Mutating a nanobody against a putative quinol monooxygenase

A helical glutamine stood out on this putative quinol monooxygenase from Peribacillus, because the starting nanobody met it with both backbone hydrogen bonds and side chains. Every structure and binding outcome here was computed, not measured.

Target sequence: MITMHGYMKINKDHRTEFLEKVKDVIAASRAETGNISYNLYENTQEQNHFVMLEEWQDEEAIEIHGKTEHFQNFLKLAQSFLLEAPVIKRIS

Starting nanobody: QVQLVESGGGSVQAGGSLRLSCAASGSNIRIYFGGWFRQAPGKEREGVAALIRLNGDTYYANSVKGRFTVSLDNAKNTVYLQMNSLKPEDTALYYCAALITDSSGRLSGSPPFYWGQGTQVTVSA

In silico complex, binder last:
Amino acid sequence: MITMHGYMKINKDHRTEFLEKVKDVIAASRAETGNISYNLYENTQEQNHFVMLEEWQDEEAIEIHGKTEHFQNFLKLAQSFLLEAPVIKRIS
Amino acid sequence: QVQLVESGGGSVQAGGSLRLSCAASGSNIRIYFGGWFRQAPGKEREGVAALIRLNGDTYYANSVKGRFTVSLDNAKNTVYLQMNSLKPEDTALYYCAALITDSSGRLSGSPPFYWGQGTQVTVSA
């Protein structure tokens, strides 16, 4: 099992659109065979600072996820919402 | 170790052009996603343009559509930002960010996103 954290700082002017659009990548990612969990959380002390907590079966699952259309579409859309490049941490 | 190196910044008069480069250094690596962000003095950082290698999809901020073009040179592992019809409001520190894979498409390093140090673009009236 591999745990990934994706930190995102979202422009406040795009919060509503981000939250609407992120539902698509969450639903599609959870449907991937190799996904164990895929959940979005917000920092209660820093509005619009989010983390995606992800659990994947193995390295192959992460590689497949990175090539999916829903991940690629989200990366493209995220460029309009993000204040900076996401910070991705592999925990295990 | 992978590093992203930006170049091509500088000073130009309004209406001019500049081409920014973001070269990924390292052996057996490929750029999967290349993106550009900018931060003007006194403003929040914003996404400018991005390209996904696999399908060639691009994104542009509304303020730069029709003027800026992002592209990728696979042989050189370099993402470019062609900036035409520059305006004083384009003055900013420009950063690249890239998602890097190995030559077989596997995620390389930890974290998989890499960031440059930035290159200054100054557009005078």

Residues are numbered sequentially along each chain, without an antibody scheme. The glutamine was the target's Gln79. Each candidate was made from, and compared with, the baseline, meaning the best design so far.

The first candidate changed glycine 35 to methionine in CDR1, where the glycine had only grazed the target's Gln79. It was predicted to bind better and became the baseline. Methionine lay against Gln79, probably filling space that glycine left empty, although the nanobody's Arg45 lost its packing with the target's Leu83 and Glu84.

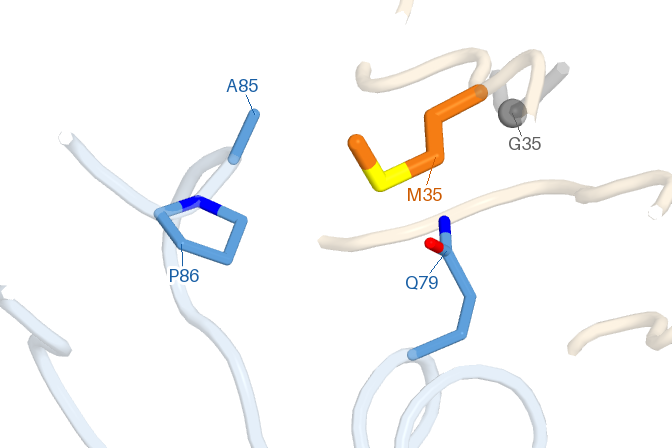
Glycine 35 to methionine beside Gln79, Ala85 and Pro86, with the old residue in gray, the new in orange and the target's residues in blue. Each close-up shows one of several predicted models, with close polar atoms joined by dashes; a bond that most other predictions lack is treated as absent in the text.

In CDR3, leucine 107 to glycine came together with serine 108 to threonine. The leucine had brushed the target's Ile62, and the serine its Glu59. By the model, this candidate was less likely to bind. It could not be placed reliably, and the loss could not be assigned to either mutation.

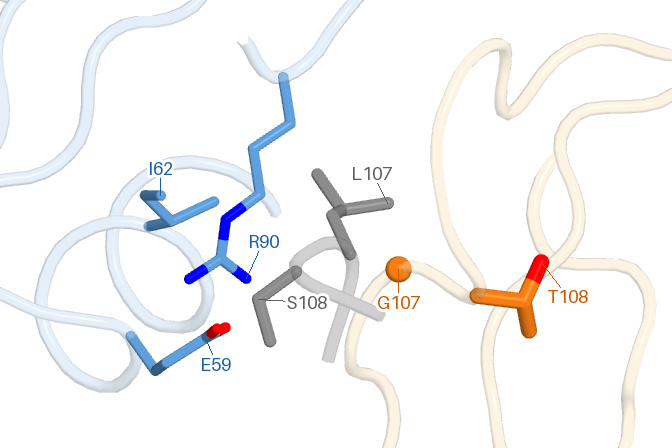
Leucine 107 to glycine and serine 108 to threonine near the target's Glu59, Ile62 and Arg90.

Isoleucine 52 to leucine altered a CDR2 side chain that rested on the target's Gln72. Predicted binding was about the same, and the baseline stayed. Leucine reached both Gln72 and Lys76, suggesting that either hydrophobic shape suited the spot.

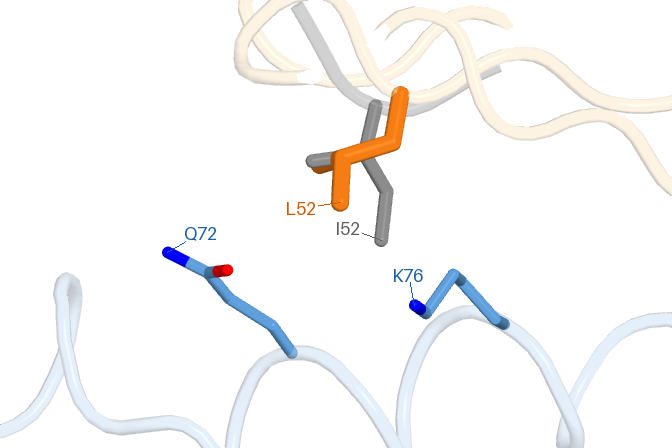
Isoleucine 52 to leucine beside the target's Gln72 and Lys76.

Serine 108 to aspartate put a negative charge where the serine had skimmed the target's Glu59. The candidate was predicted to bind worse. Its position on the target was uncertain, so repulsion from Glu59 was only a possible explanation.

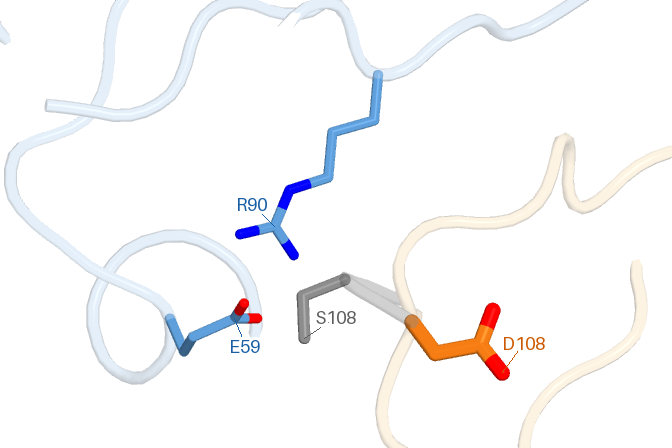
Serine 108 to aspartate near the target's Glu59 and Arg90.

Phenylalanine 113 to tyrosine added a hydroxyl to a CDR3 ring lying against the target's Ala85, Pro86 and Ile88. The model rated this candidate less likely to bind and gave no dependable arrangement for it. That nonpolar patch may have offered the hydroxyl neither room nor a partner.

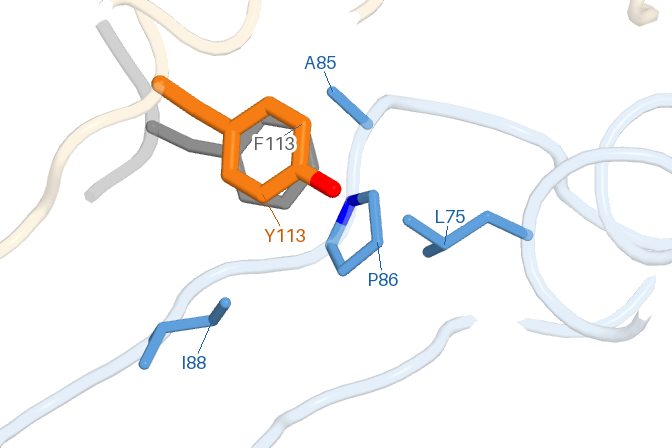
Phenylalanine 113 to tyrosine among the target's Leu75, Ala85, Pro86 and Ile88.

Leucine 107 to alanine shortened the side chain that brushed the target's Ile62. Binding was predicted to be worse. No trustworthy complex emerged, but the result hinted that leucine's bulk mattered more than its light contact implied.

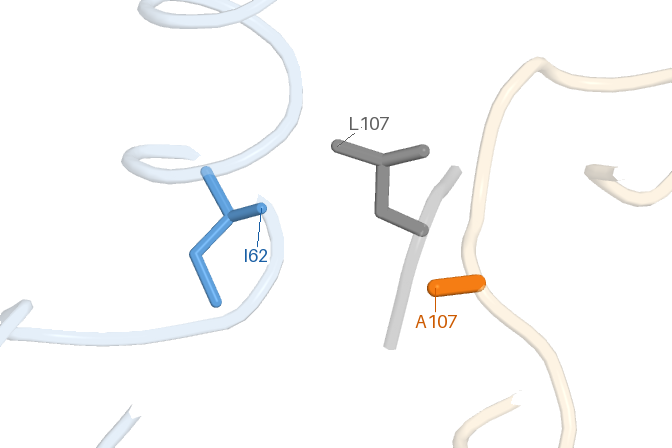
Leucine 107 to alanine near the target's Ile62.

Leucine 107 to proline placed a rigid ring at the same spot beside the target's Ile62. This candidate was less likely to bind, by the model. Proline still grazed Ile62, and the nanobody's Arg45 and Ile52 gained packing with the target's Glu84 and Lys76, respectively. The contacts did not explain the loss, though proline may have constrained the loop.

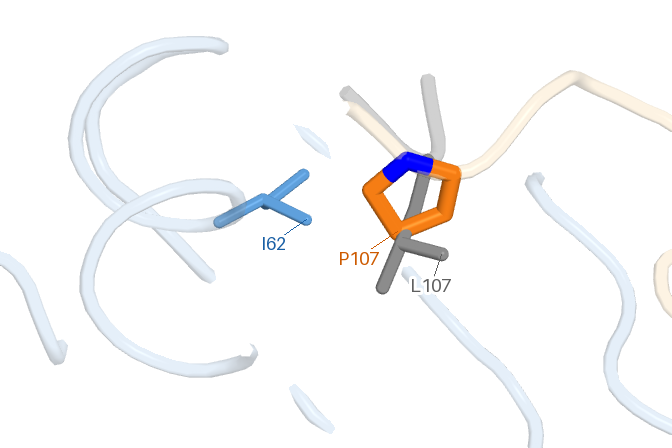
Leucine 107 to proline near the target's Ile62.

Tyrosine 59 to leucine replaced a CDR2 ring that covered the target's Lys76, Gln79 and Ser80. Predicted binding hardly moved, so the tyrosine stayed. Leucine kept Lys76 and Gln79 but not Ser80, while the nanobody's Ile52 picked up Lys76. An aromatic ring seemed dispensable here.

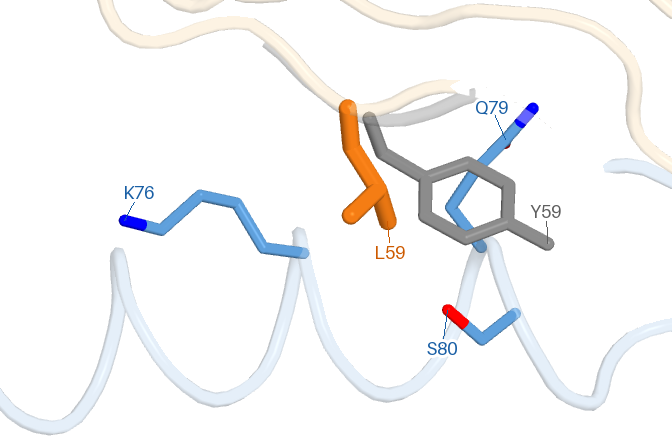
Tyrosine 59 to leucine beside the target's Lys76, Gln79 and Ser80.

Leucine 107 to tryptophan enlarged the residue at the edge of the target's Ile62. The candidate was about as likely to bind, by the model, and was not kept. Tryptophan spread over the target's Ile62, Gly66 and Phe71, so large side chains apparently fitted, but broader contact alone brought no gain.

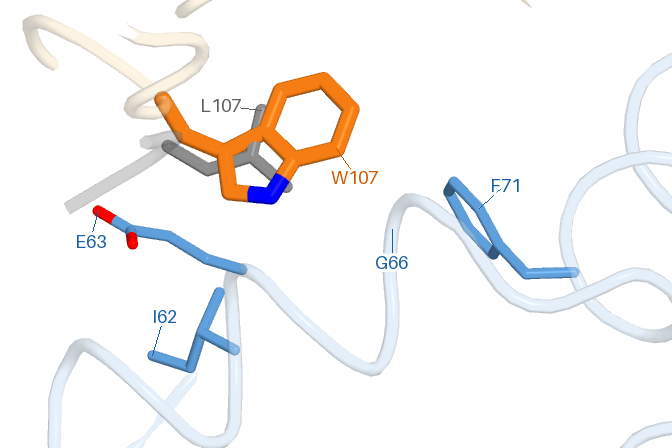
Leucine 107 to tryptophan among the target's Ile62, Glu63, Gly66 and Phe71.

Serine 108 to glycine was paired with proline 112 to serine. Ser108 had lightly touched the target's Glu59, and Pro112 had leaned on its Ile88. The candidate was predicted to bind far better and became the baseline. The backbone of Gly108 hydrogen-bonded to the target's Arg90, while Ser112 only skimmed Ile88. Nearby in CDR3, Arg106 formed a salt bridge with the target's Glu60, and Leu107 gained a backbone hydrogen bond to Glu63 and contact with Phe71. Both mutations could have loosened the loop and let it settle, but neither was tested alone.

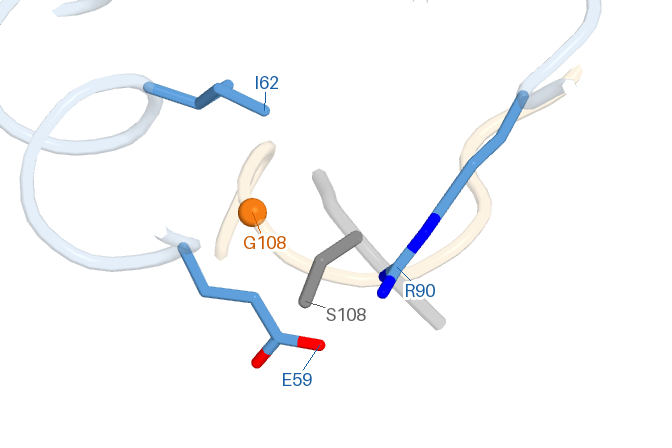
Serine 108 to glycine near the target's Glu59, Ile62 and Arg90.

Alanine 50 to leucine enlarged a CDR2 residue that sat against the target's Gln79. By the model, the candidate was much less likely to bind. Leucine touched Leu75 as well as Gln79, and some contacts formed elsewhere, but the nanobody's Tyr32 lost its hydrogen bonds to the target's Gln72 and Gly66 backbone. The extra bulk probably nudged the nanobody out of place.

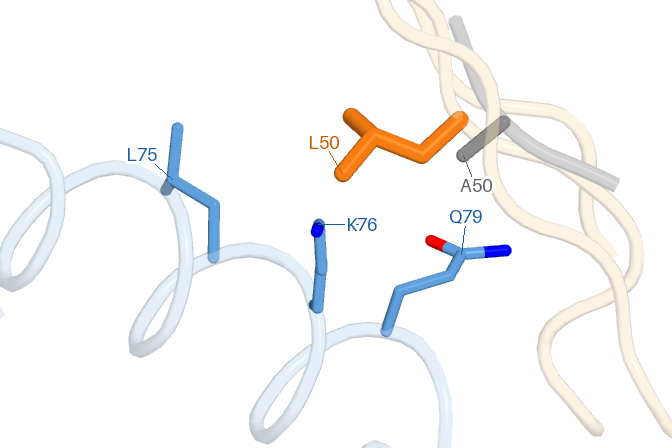
Alanine 50 to leucine beside the target's Leu75, Lys76 and Gln79.

Leucine 107 to threonine changed a residue that now touched the target's Phe71 and bonded through its backbone to Glu63. This candidate was predicted to bind far worse. Threonine made no lasting contact, the nanobody's Arg106 let go of Glu60 and Glu63, and its Gly108 lost the bond to Arg90. A short, polar side chain apparently could not anchor the loop.

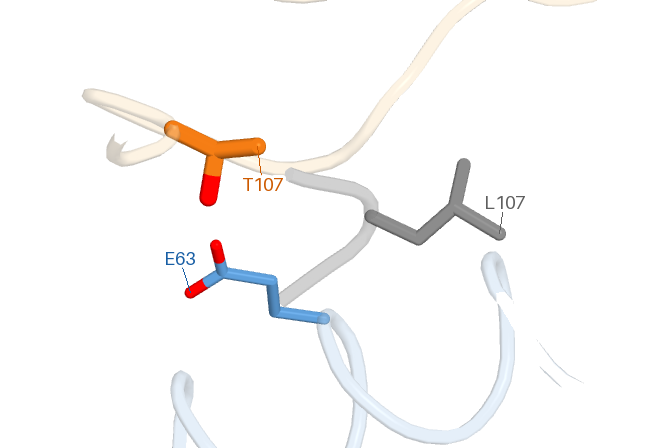
Leucine 107 to threonine near the target's Glu63, with the earlier nanobody superimposed on the new pose.

Isoleucine 52 to aspartate introduced a charge where the isoleucine now contacted the target's Gln72 and Leu75. Predicted binding was worse. Aspartate only grazed Gln72 and lost Leu75, consistent with this position needing the hydrophobic surface that isoleucine and leucine both supplied.

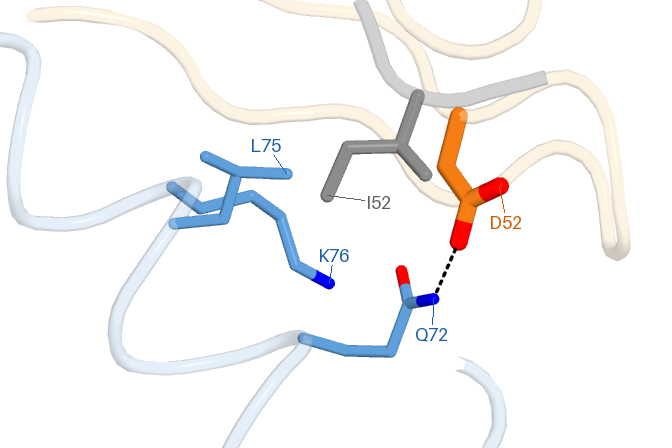
Isoleucine 52 to aspartate near the target's Gln72, Leu75 and Lys76.

Methionine 35 to glycine restored the original residue, removing a side chain that lay against the target's Gln79 and Ala85. The model found binding about equally likely, and the methionine stayed. Glycine had no stable contact, and the nanobody's Trp36 lost its backbone bond to Gln79. However, its Phe33 reached Gln79, and its Glu44 and Arg45 formed new hydrogen bonds. Methionine's earlier benefit seemed to depend on the rest of the design.

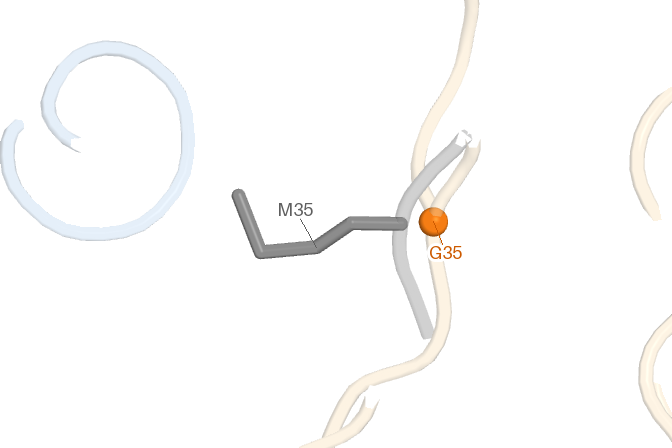
Methionine 35 to glycine, with the earlier nanobody superimposed on the new pose and no target residue near enough to draw.

Leucine 107 to phenylalanine put an aromatic ring at the position touching the target's Phe71 and bonding to Glu63. The candidate was predicted to bind better and became the baseline. Phenylalanine kept the backbone bond and lay against Glu63 and Gly66, while the nanobody's Leu99 took over the Phe71 contact. The backbone of Gly108 switched from the target's Arg90 to Glu63, and that of Gly105 bonded to Lys67. A flat ring plausibly suited the helix surface at Gly66, where no side chain protrudes. Tryptophan had reached it without benefit, but in the earlier loop.

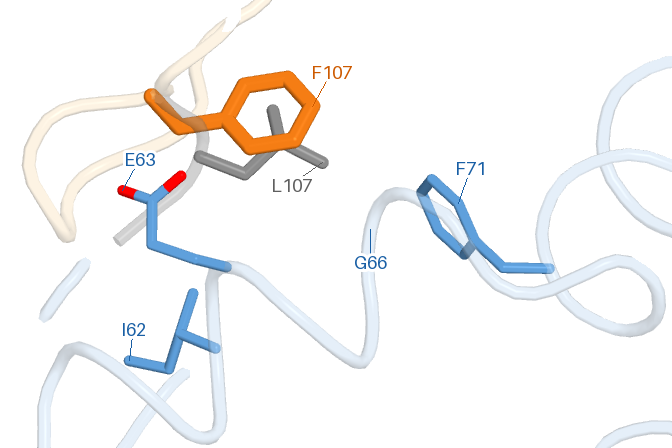
Leucine 107 to phenylalanine among the target's Ile62, Glu63, Gly66 and Phe71.

Phenylalanine 33 to tyrosine added a hydroxyl to a CDR1 ring resting on the target's Leu75. Predicted binding was essentially unchanged, and the baseline stood. Tyrosine kept that contact and hydrogen-bonded to the Leu75 backbone. The nanobody's Asn55 gained a bond to the target's Gln72 while its Tyr32 lost one, so gains and losses may have balanced.

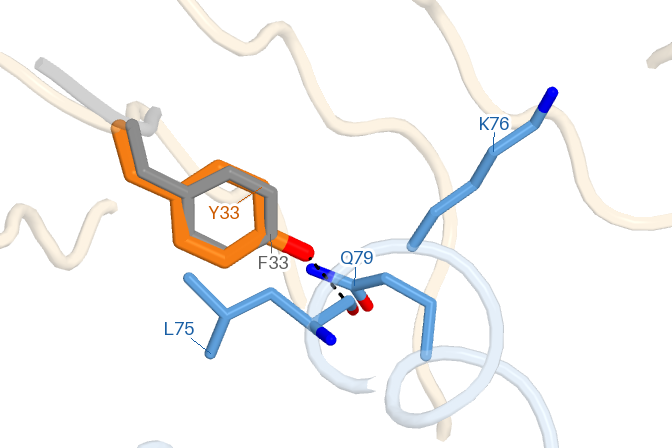
Phenylalanine 33 to tyrosine beside the target's Leu75, Lys76 and Gln79.

The best design carried glycine 35 to methionine, leucine 107 to phenylalanine, serine 108 to glycine and proline 112 to serine. It was predicted to bind far better than the starting nanobody, with a confidently modelled interface.

Final nanobody: QVQLVESGGGSVQAGGSLRLSCAASGSNIRIYFGMWFRQAPGKEREGVAALIRLNGDTYYANSVKGRFTVSLDNAKNTVYLQMNSLKPEDTALYYCAALITDSSGRFGGSPSFYWGQGTQVTVSA

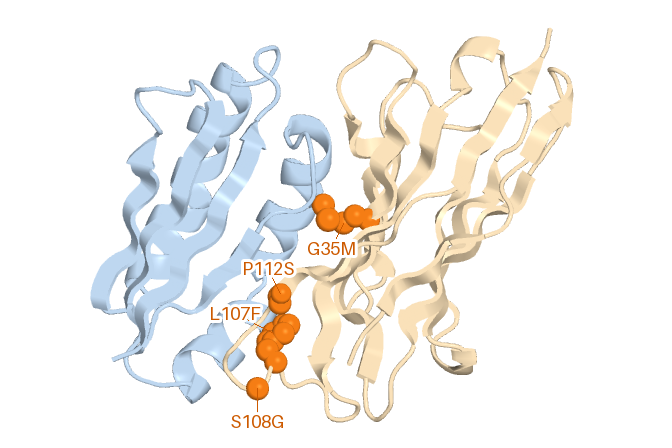
The final complex, with the target in pale blue, the nanobody in pale orange and the mutated side chains as orange spheres.

Around the target's Gln79, the predictions favored backbone hydrogen bonds from the nanobody's Trp36 and Ala49, a small residue at 50 and a hydrophobic one at 52. Methionine at 35 helped early but later appeared optional. The nanobody's Tyr32, Arg45 and Asp57 supplied polar links to the target's Gln72, Glu84 and Lys76, respectively, and its Phe37 covered the target loop from Leu82 to Ala85.

In CDR3, they favored a large hydrophobic residue at 107, best of all phenylalanine, and Gly108 together with Ser112. That loop offered its backbone to the target's Glu63, Lys67 and Arg90, and Arg106 to the target's Glu60, while Phe113 covered the nonpolar patch around Pro86 and Ile88. The nanobody changes to avoid, by the model, were small residues or proline at 107, aspartate at 52 or 108, leucine's bulk at 50 and a hydroxyl on the ring at 113.